# Designing a minibinder against a response regulator

The target is a response regulator from a Verrucomicrobiota bacterium.

Target sequence: MTRQPGHLTILLVENHEDTITYVRRFLEHYGHEVRVGRTVQEALAQVEQKEPDVILSDIGLPDGDGWNLLQQLRLKTKAYAIAMSGFGARADLDRSLAAGYQDHLVKPFAPNKLLDALRRAEQWLGNR

Starting binder: MTEKEKEIVKDIKIIARSYARNADQLAEAPNIPSGRLRRKLKEDYVTQMGFAAIVIGILINQLL

Folding the sequences together gives this model.
Amino acid sequence: MTRQPGHLTILLVENHEDTITYVRRFLEHYGHEVRVGRTVQEALAQVEQKEPDVILSDIGLPDGDGWNLLQQLRLKTKAYAIAMSGFGARADLDRSLAAGYQDHLVKPFAPNKLLDALRRAEQWLGNR
Amino acid sequence: MTEKEKEIVKDIKIIARSYARNADQLAEAPNIPSGRLRRKLKEDYVTQMGFAAIVIGILINQLL
């Protein structure tokens, strides 16, 4: 299936409803399609239904963590993966890389940092 | 109002209430005894409020 330029299908993995509302509306304003997984199990089911271009995942999830989630997802998808967390220590960044994340957004971050990460995702997807 | 406009207004109300709740939580942060937890909550709430402010502006512009 051919991806439209500037349009990404994004799996947002996040359990806080307020954050889902904000981030989804923000991403949709910039022309992206957003699907939501609120738990590890929901995120796995969403990928089975439709492979995303981008996975944007909080590391802290109610039924596991975003590092383990991506390790499982890498069996099924090559999506560009972006981690979100308040954990910015070198060990946490190294753990995100080892799990297969290509980007890690450390809270607090300005929404423009999310746009920067998505620009990198488009470049990566266009070169693969 | 159209159904799309009703949905936009609903989202603005949800986001504005969440913004106010986050601001109240930040005002109470000095009372949290754990310094590590206090810092983590501030970081989460600041990020959430930044997105909320931008998204509210986007949604209001869609009503104009």
């Amino acid at each position: 299936m051919t991806r439209q330029p500037g349009h990404l299908t994004i799996l947002l993995v996040e359990n806080h409803e307020d954050t889902i509302t904000y981030v989804r509306r923000f991403l949709e304003h910039y022309g992206h399609e957003v699907r939501v997984g609120r738990t590890v199990q929901e995120a796995l089911a969403q990928v089975e239904q439709k492979e995303p271009d981008v996975i944007l995942s909080d590391i802290g999830l109610p039924d596991g963590d975003g590092w383990n989630l991506l390790q499982q997802l890498r069996l099924k998808t090559k999506a560009y993966a972006i981690a979100m967390s308040g954990f910015g220590a070198r060990a946490d960044l190294d753990r995100s890389l080892a799990a297969g994340y290509q980007d890690h957004l450390v809270k607090p971050f300005a929404p423009n940092k999310l746009l920067d990460a998505l620009r990198r995702a488009e470049q990566w997807l266009g070169n693969r | 109002m159209t159904e799309k406009e009703k949905e936009i207004v609903k989202d603005i109300k949800i986001i504005a209430r969440s913004y106010a709740r986050n601001a109240d939580q930040l005002a109470e942060a000095p009372n949290i005894p754990s310094g590590r937890l206090r810092r983590k909550l501030k970081e989460d709430y600041v990020t959430q409020m930044g997105f909320a402010a931008i998204v509210i502006g986007i949604l209001i512009n869609q009503l104009l």

All structures and effects of sequence changes described here are computed predictions, not measurements.

## 1. S18K

In the starting design, the first parent, S18 on helix 1 hydrogen-bonds to target D18 and Y22 and rests against Y22. Is S18K enhancing, neutral or detrimental for affinity?

Prediction: Enhancing. K18 gives up Y22 but forms a salt bridge with target D18, and this charge pairing probably explains the gain. The variant becomes the parent.

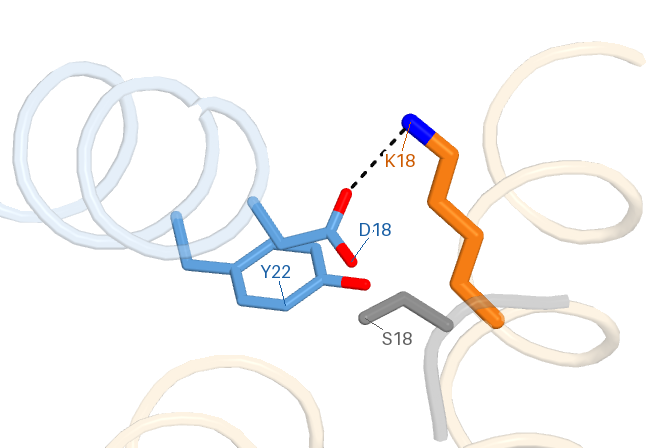
S18K beside target D18 and Y22, with the old side chain gray, the new one orange and target residues blue. These views use one predicted model apiece and draw its polar contacts as dashes; the discussion ignores those that don't recur across predictions.

## 2. A52K

Binder A52, on helix 2, sits against target Y22. True or false: A52K would boost affinity?

Prediction: False; affinity falls sharply. No reliable bound arrangement emerges. A long, charged lysine probably cannot fit where a methyl group meets the ring. The parent stays.

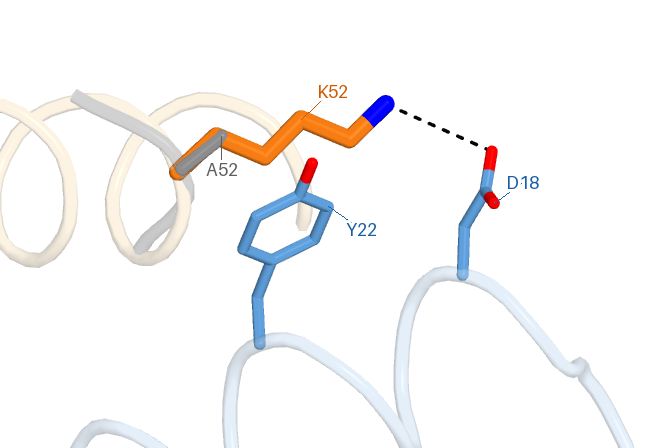
A52K near target D18 and Y22.

## 3. I54E

On binder helix 2, I54 contacts target F26 and P111. What does I54E do to binding?

Prediction: Greatly enhanced binding. E54 keeps only P111, and the binder shifts. Its D11 and I14 gain contact with target T21, and I14 also with D18, while D11 stops packing against R25 and binder E43 and D44 lose their links to target K107. The new seating may matter more than the glutamate's own contact. This variant is the new parent.

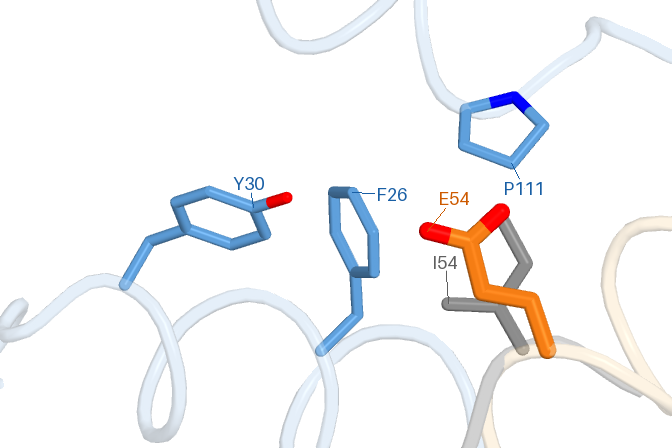
I54E with target F26, Y30 and P111.

## 4. D44W/F51M

On helix 2, binder D44 touches target P108, and F51 nestles among target Y22, F26, F109, A110 and P111. How would you classify the effect of D44W/F51M on affinity?

Prediction: Strongly detrimental. W44 adds target G86, F87 and K107, but M51 loses F26 and A110, and binder K18 loses its salt bridge. Methionine may fill the hydrophobic pocket poorly, though either change could be responsible. Neither is kept.

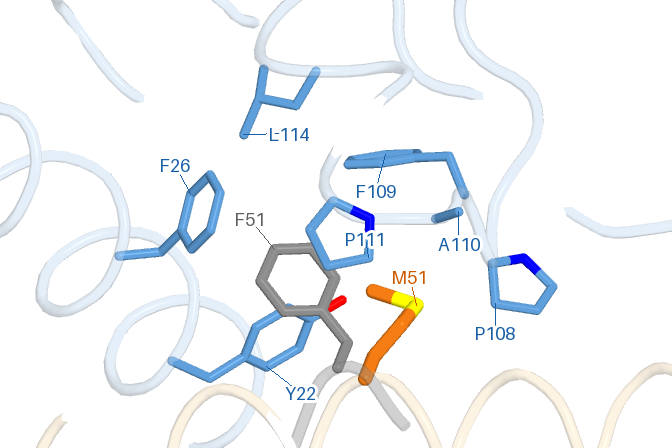
F51M amid target residues including Y22, F26, F109 and P111.

## 5. I8N/L59N

Binder I8 on helix 1 grazes target R25, while L59 on helix 2 lies against it. True or false: I8N/L59N would raise affinity?

Prediction: False; affinity drops steeply. The binder cannot be placed with confidence. Asparagine is polar and a poor helix former, so either change might loosen the helices beside R25. Both are dropped.

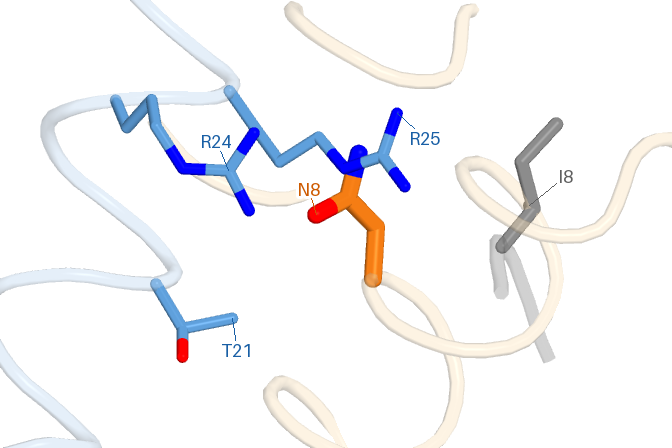
I8N, overlaid on the parent's pose, near target T21, R24 and R25.

## 6. M49I

Binder M49, on helix 2, has no lasting contact with the target. What is the binding consequence of M49I?

Prediction: Much reduced binding. I49 makes no steady contact either, yet the binder moves. Its N22 gains hydrogen bonds to target D18 and Y22, and its E43 meets G86, while binder D11 and I14 leave target T21 and I14 leaves D18. The branched side chain may alter the binder's internal packing. M49 stays.

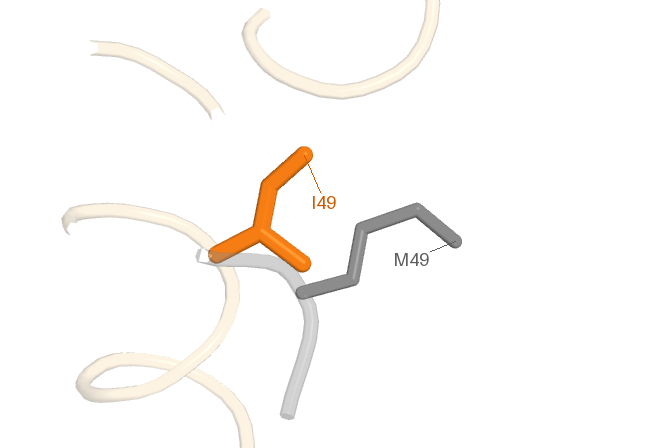
M49I, with no target residue near enough to draw.

## 7. I14Y

On helix 1, binder I14 leans on target D18 and T21. Is I14Y enhancing, neutral or detrimental?

Prediction: Detrimental. Y14 keeps both partners, adds target E17 and hydrogen-bonds to the backbone of D18. These contacts do not explain the loss. The parent is retained.

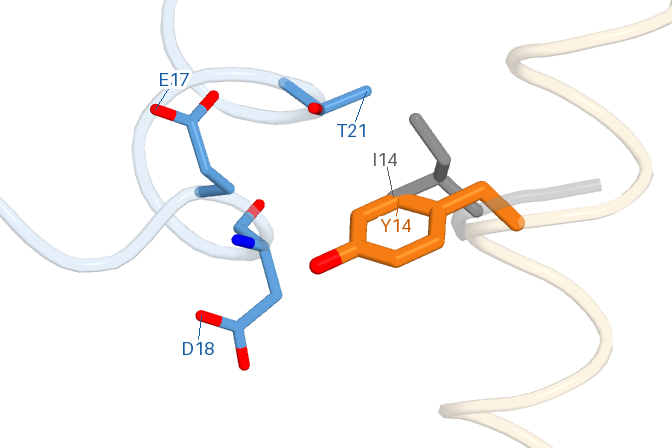
I14Y beside target E17, D18 and T21.

## 8. I8T/K18S

On helix 1, binder I8 brushes target R25, and K18 touches target Y22 and forms a salt bridge with D18. True or false: I8T/K18S would improve affinity?

Prediction: True, affinity goes up. T8 hydrogen-bonds to R25 and the restored S18 to D18. Binder Q62 also gains a hydrogen bond to R25, D11 packs against that arginine, and Q48 meets target Y22. Since lysine earlier beat serine at 18, the network around R25 is a plausible cause, but T8 is not tested alone. Both changes enter the parent.

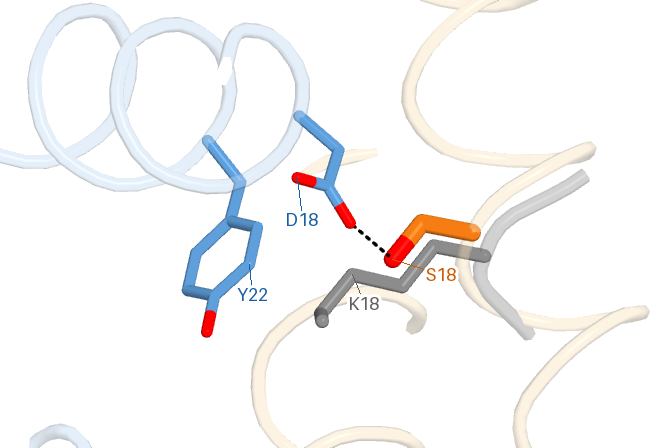
K18S next to target D18 and Y22.

## 9. E54R/I58E

Along helix 2, binder E54 touches target P111 and I58 touches target H29. How would you summarise the effect of E54R/I58E on binding?

Prediction: Severely reduced binding. No dependable complex is found. Reversing the charge at 54, putting a charge in place of hydrophobic I58, or both may unseat the helix. The parent stands.

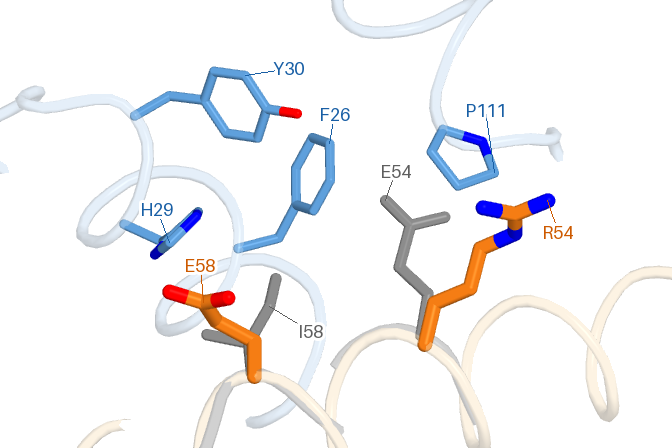
E54R/I58E, laid onto the parent's pose, with target F26, H29, Y30 and P111.

## 10. P30R

Binder P30, in helix 1, makes no consistent target contact. Does P30R enhance affinity, harm it or leave it alone?

Prediction: Neutral. R30 also fails to engage the target, which probably explains why so little changes. The parent keeps proline.

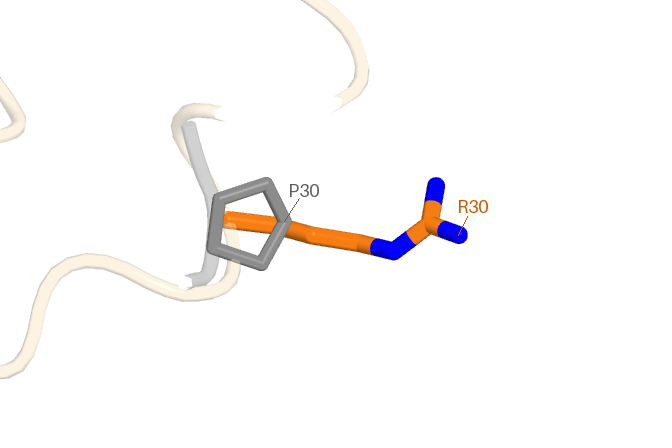
P30R, with no target residue within drawing distance.

## 11. S18D/F51W

Binder S18 hydrogen-bonds to target D18, while F51 fills the pocket of target Y22, F26, F109, A110, P111 and L114. True or false: S18D/F51W would strengthen binding?

Prediction: False; affinity goes far down. The new aspartate hydrogen-bonds to Y22 but lies near the like-charged target D18. W51 hydrogen-bonds to the F109 backbone and loses L114. Binder A52 and E54 gain contacts as D11 and I14 shed some. Charge repulsion and an oversized ring are both plausible causes, and neither change is kept.

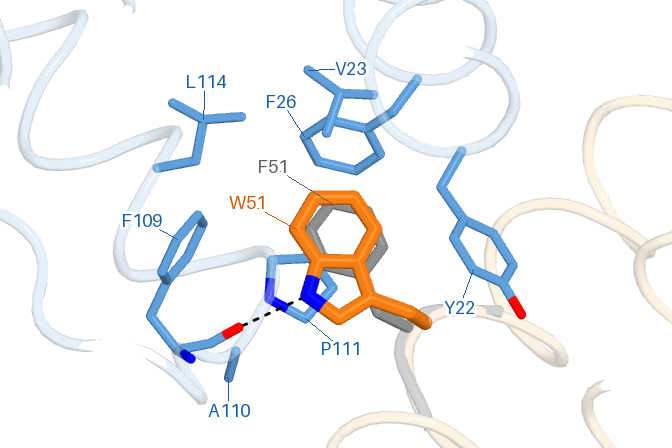
F51W among target residues including Y22, F26, F109 and L114.

## 12. I58T

Binder I58, late in helix 2, rests on target H29. What happens to binding with I58T?

Prediction: Reduced binding. T58 still reaches H29, but the smaller, more polar side chain probably covers the ring less well. Isoleucine remains.

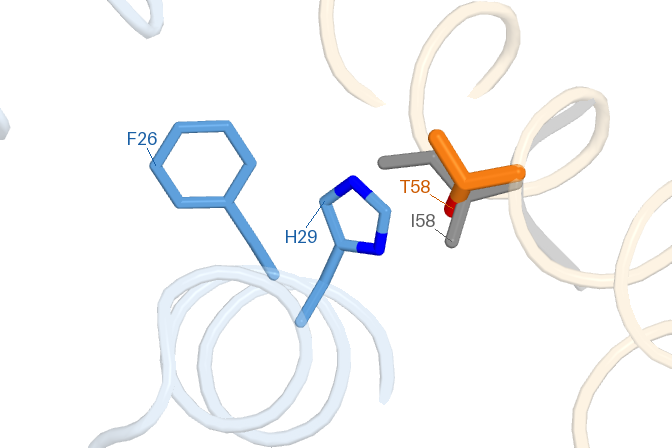
I58T near target F26 and H29.

## 13. V55P

Within helix 2, binder V55 lies against target Y22 and F26. Is V55P enhancing, neutral or detrimental?

Prediction: Highly detrimental. The variant has no trustworthy docked position. Proline lacks the backbone hydrogen a helix needs and probably distorts this stretch facing the aromatic patch. The change is discarded.

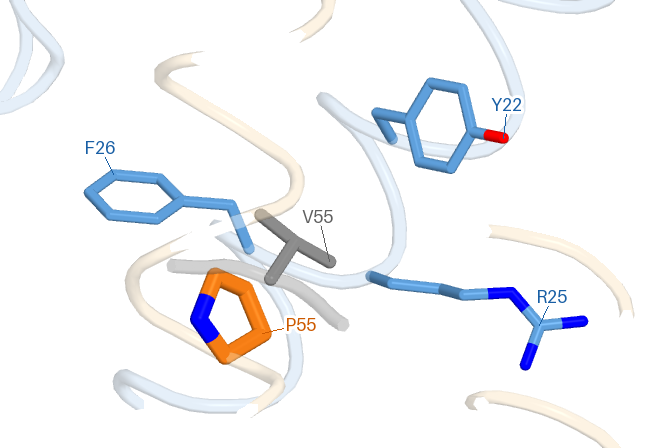
V55P with target Y22, R25 and F26.

## 14. L59I

Binder L59, on helix 2, presses against target R25. True or false: L59I would increase affinity?

Prediction: False; affinity is much lower. I59 still touches R25, binder A52 gains target Y22, and binder S18 loses its hydrogen bond to target D18. Branching nearer the backbone may disturb helix packing, though the contacts hardly explain so large a loss. Leucine stays.

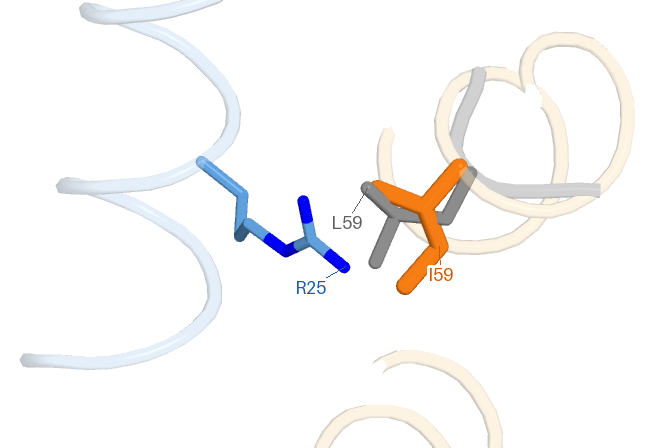
L59I beside target R25.

## 15. Q48Y

On helix 2, binder Q48 contacts target Y22 and P108. How does binding respond to Q48Y?

Prediction: Greatly reduced binding. Y48 keeps Y22, reaches target T19, V23 and K107, and hydrogen-bonds to K107, but leaves P108. The rigid ring may crowd a site that suits flexible glutamine. The parent is unchanged.

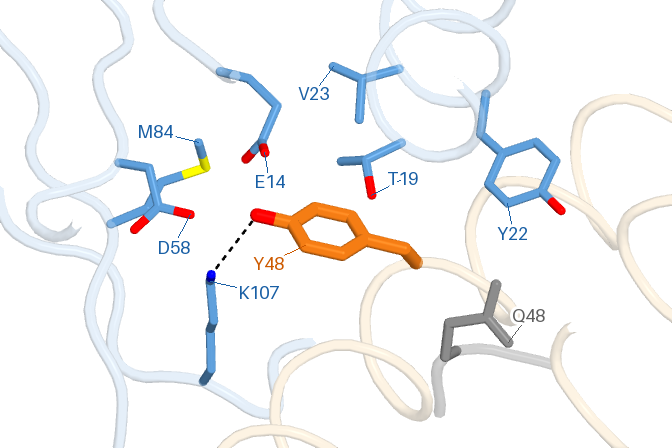
Q48Y among target residues including T19, Y22, V23 and K107.

## 16. T8S

Binder T8, on helix 1, hydrogen-bonds to target R25. How would you classify the effect of T8S on affinity?

Prediction: Neutral. S8 preserves that bond, although binder Q62 loses its own to R25. A small side chain with a hydroxyl appears to suffice. The parent keeps threonine.

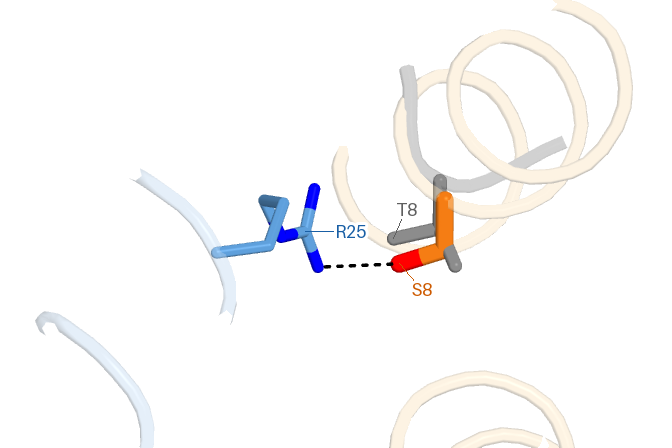
T8S next to target R25.

## 17. D44Y

Binder D44, on helix 2, touches target P108. True or false: D44Y would boost affinity?

Prediction: False; affinity goes down. Y44 keeps P108 and adds target K107, so lost packing is no explanation. Removing a negative charge near that lysine may be costly, which would also fit D44W/F51M. Aspartate stays.

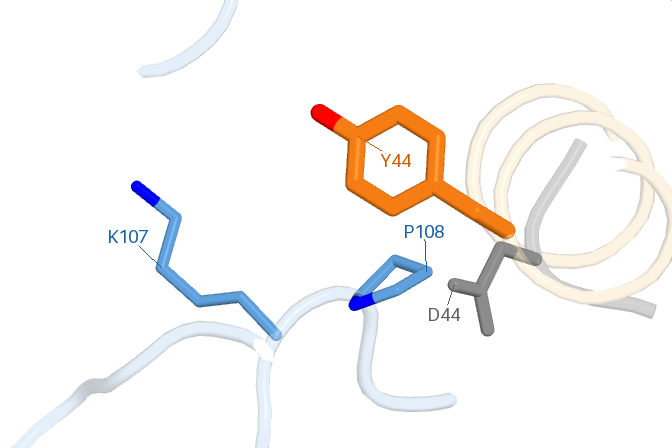
D44Y with target K107 and P108.

## What the target wants from a binder

The best design is variant 8, predicted to bind far better than the start. It carries I8T/I54E, with position 18 back to serine.

Final binder: MTEKEKETVKDIKIIARSYARNADQLAEAPNIPSGRLRRKLKEDYVTQMGFAAEVIGILINQLL

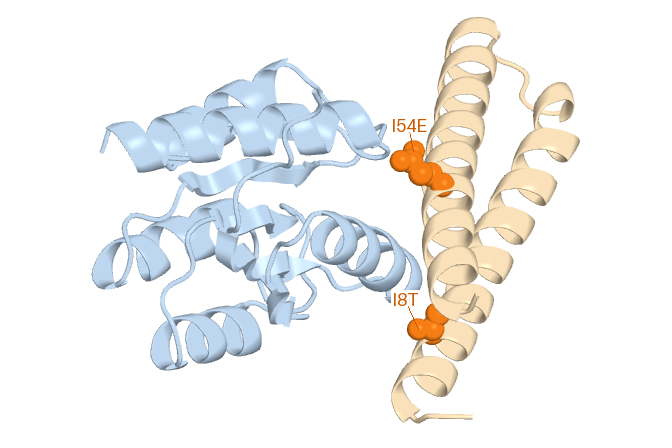
The final complex, with the target pale blue, the binder pale orange and the side chains changed from the start as orange spheres.

The predictions favor an unbroken helix 2 with a closely fitted hydrophobic face: F51 in the pocket formed by target Y22, F26, F109, A110, P111 and L114, V55 against Y22 and F26, I58 on H29 and L59 on R25. Alongside these, they favor a small alanine at binder position 52, glutamate at 54 beside target P111, and polar D44 and Q48 flanking T47 at target P108.

On helix 1, the favored design sets hydrophobic I14 and I15 against target T21 and meets the target's charges with polar partners. A hydroxyl at binder position 8 bonds to R25, binder D11 pairs with R24 and R25, and binder S18 and R21 engage D18, which a lysine at 18 also suits.

The predictions disfavor aromatic replacements at binder positions 14, 44 and 48 despite their added contacts, as well as lysine at 52, proline at 55 and threonine at 58. Paired changes cast less certain doubt on replacing F51, on acids at 18 or 58, on arginine at 54 and on asparagine at 8 or 59. Even conservative swaps call for care, since M49I and L59I both bring large predicted losses.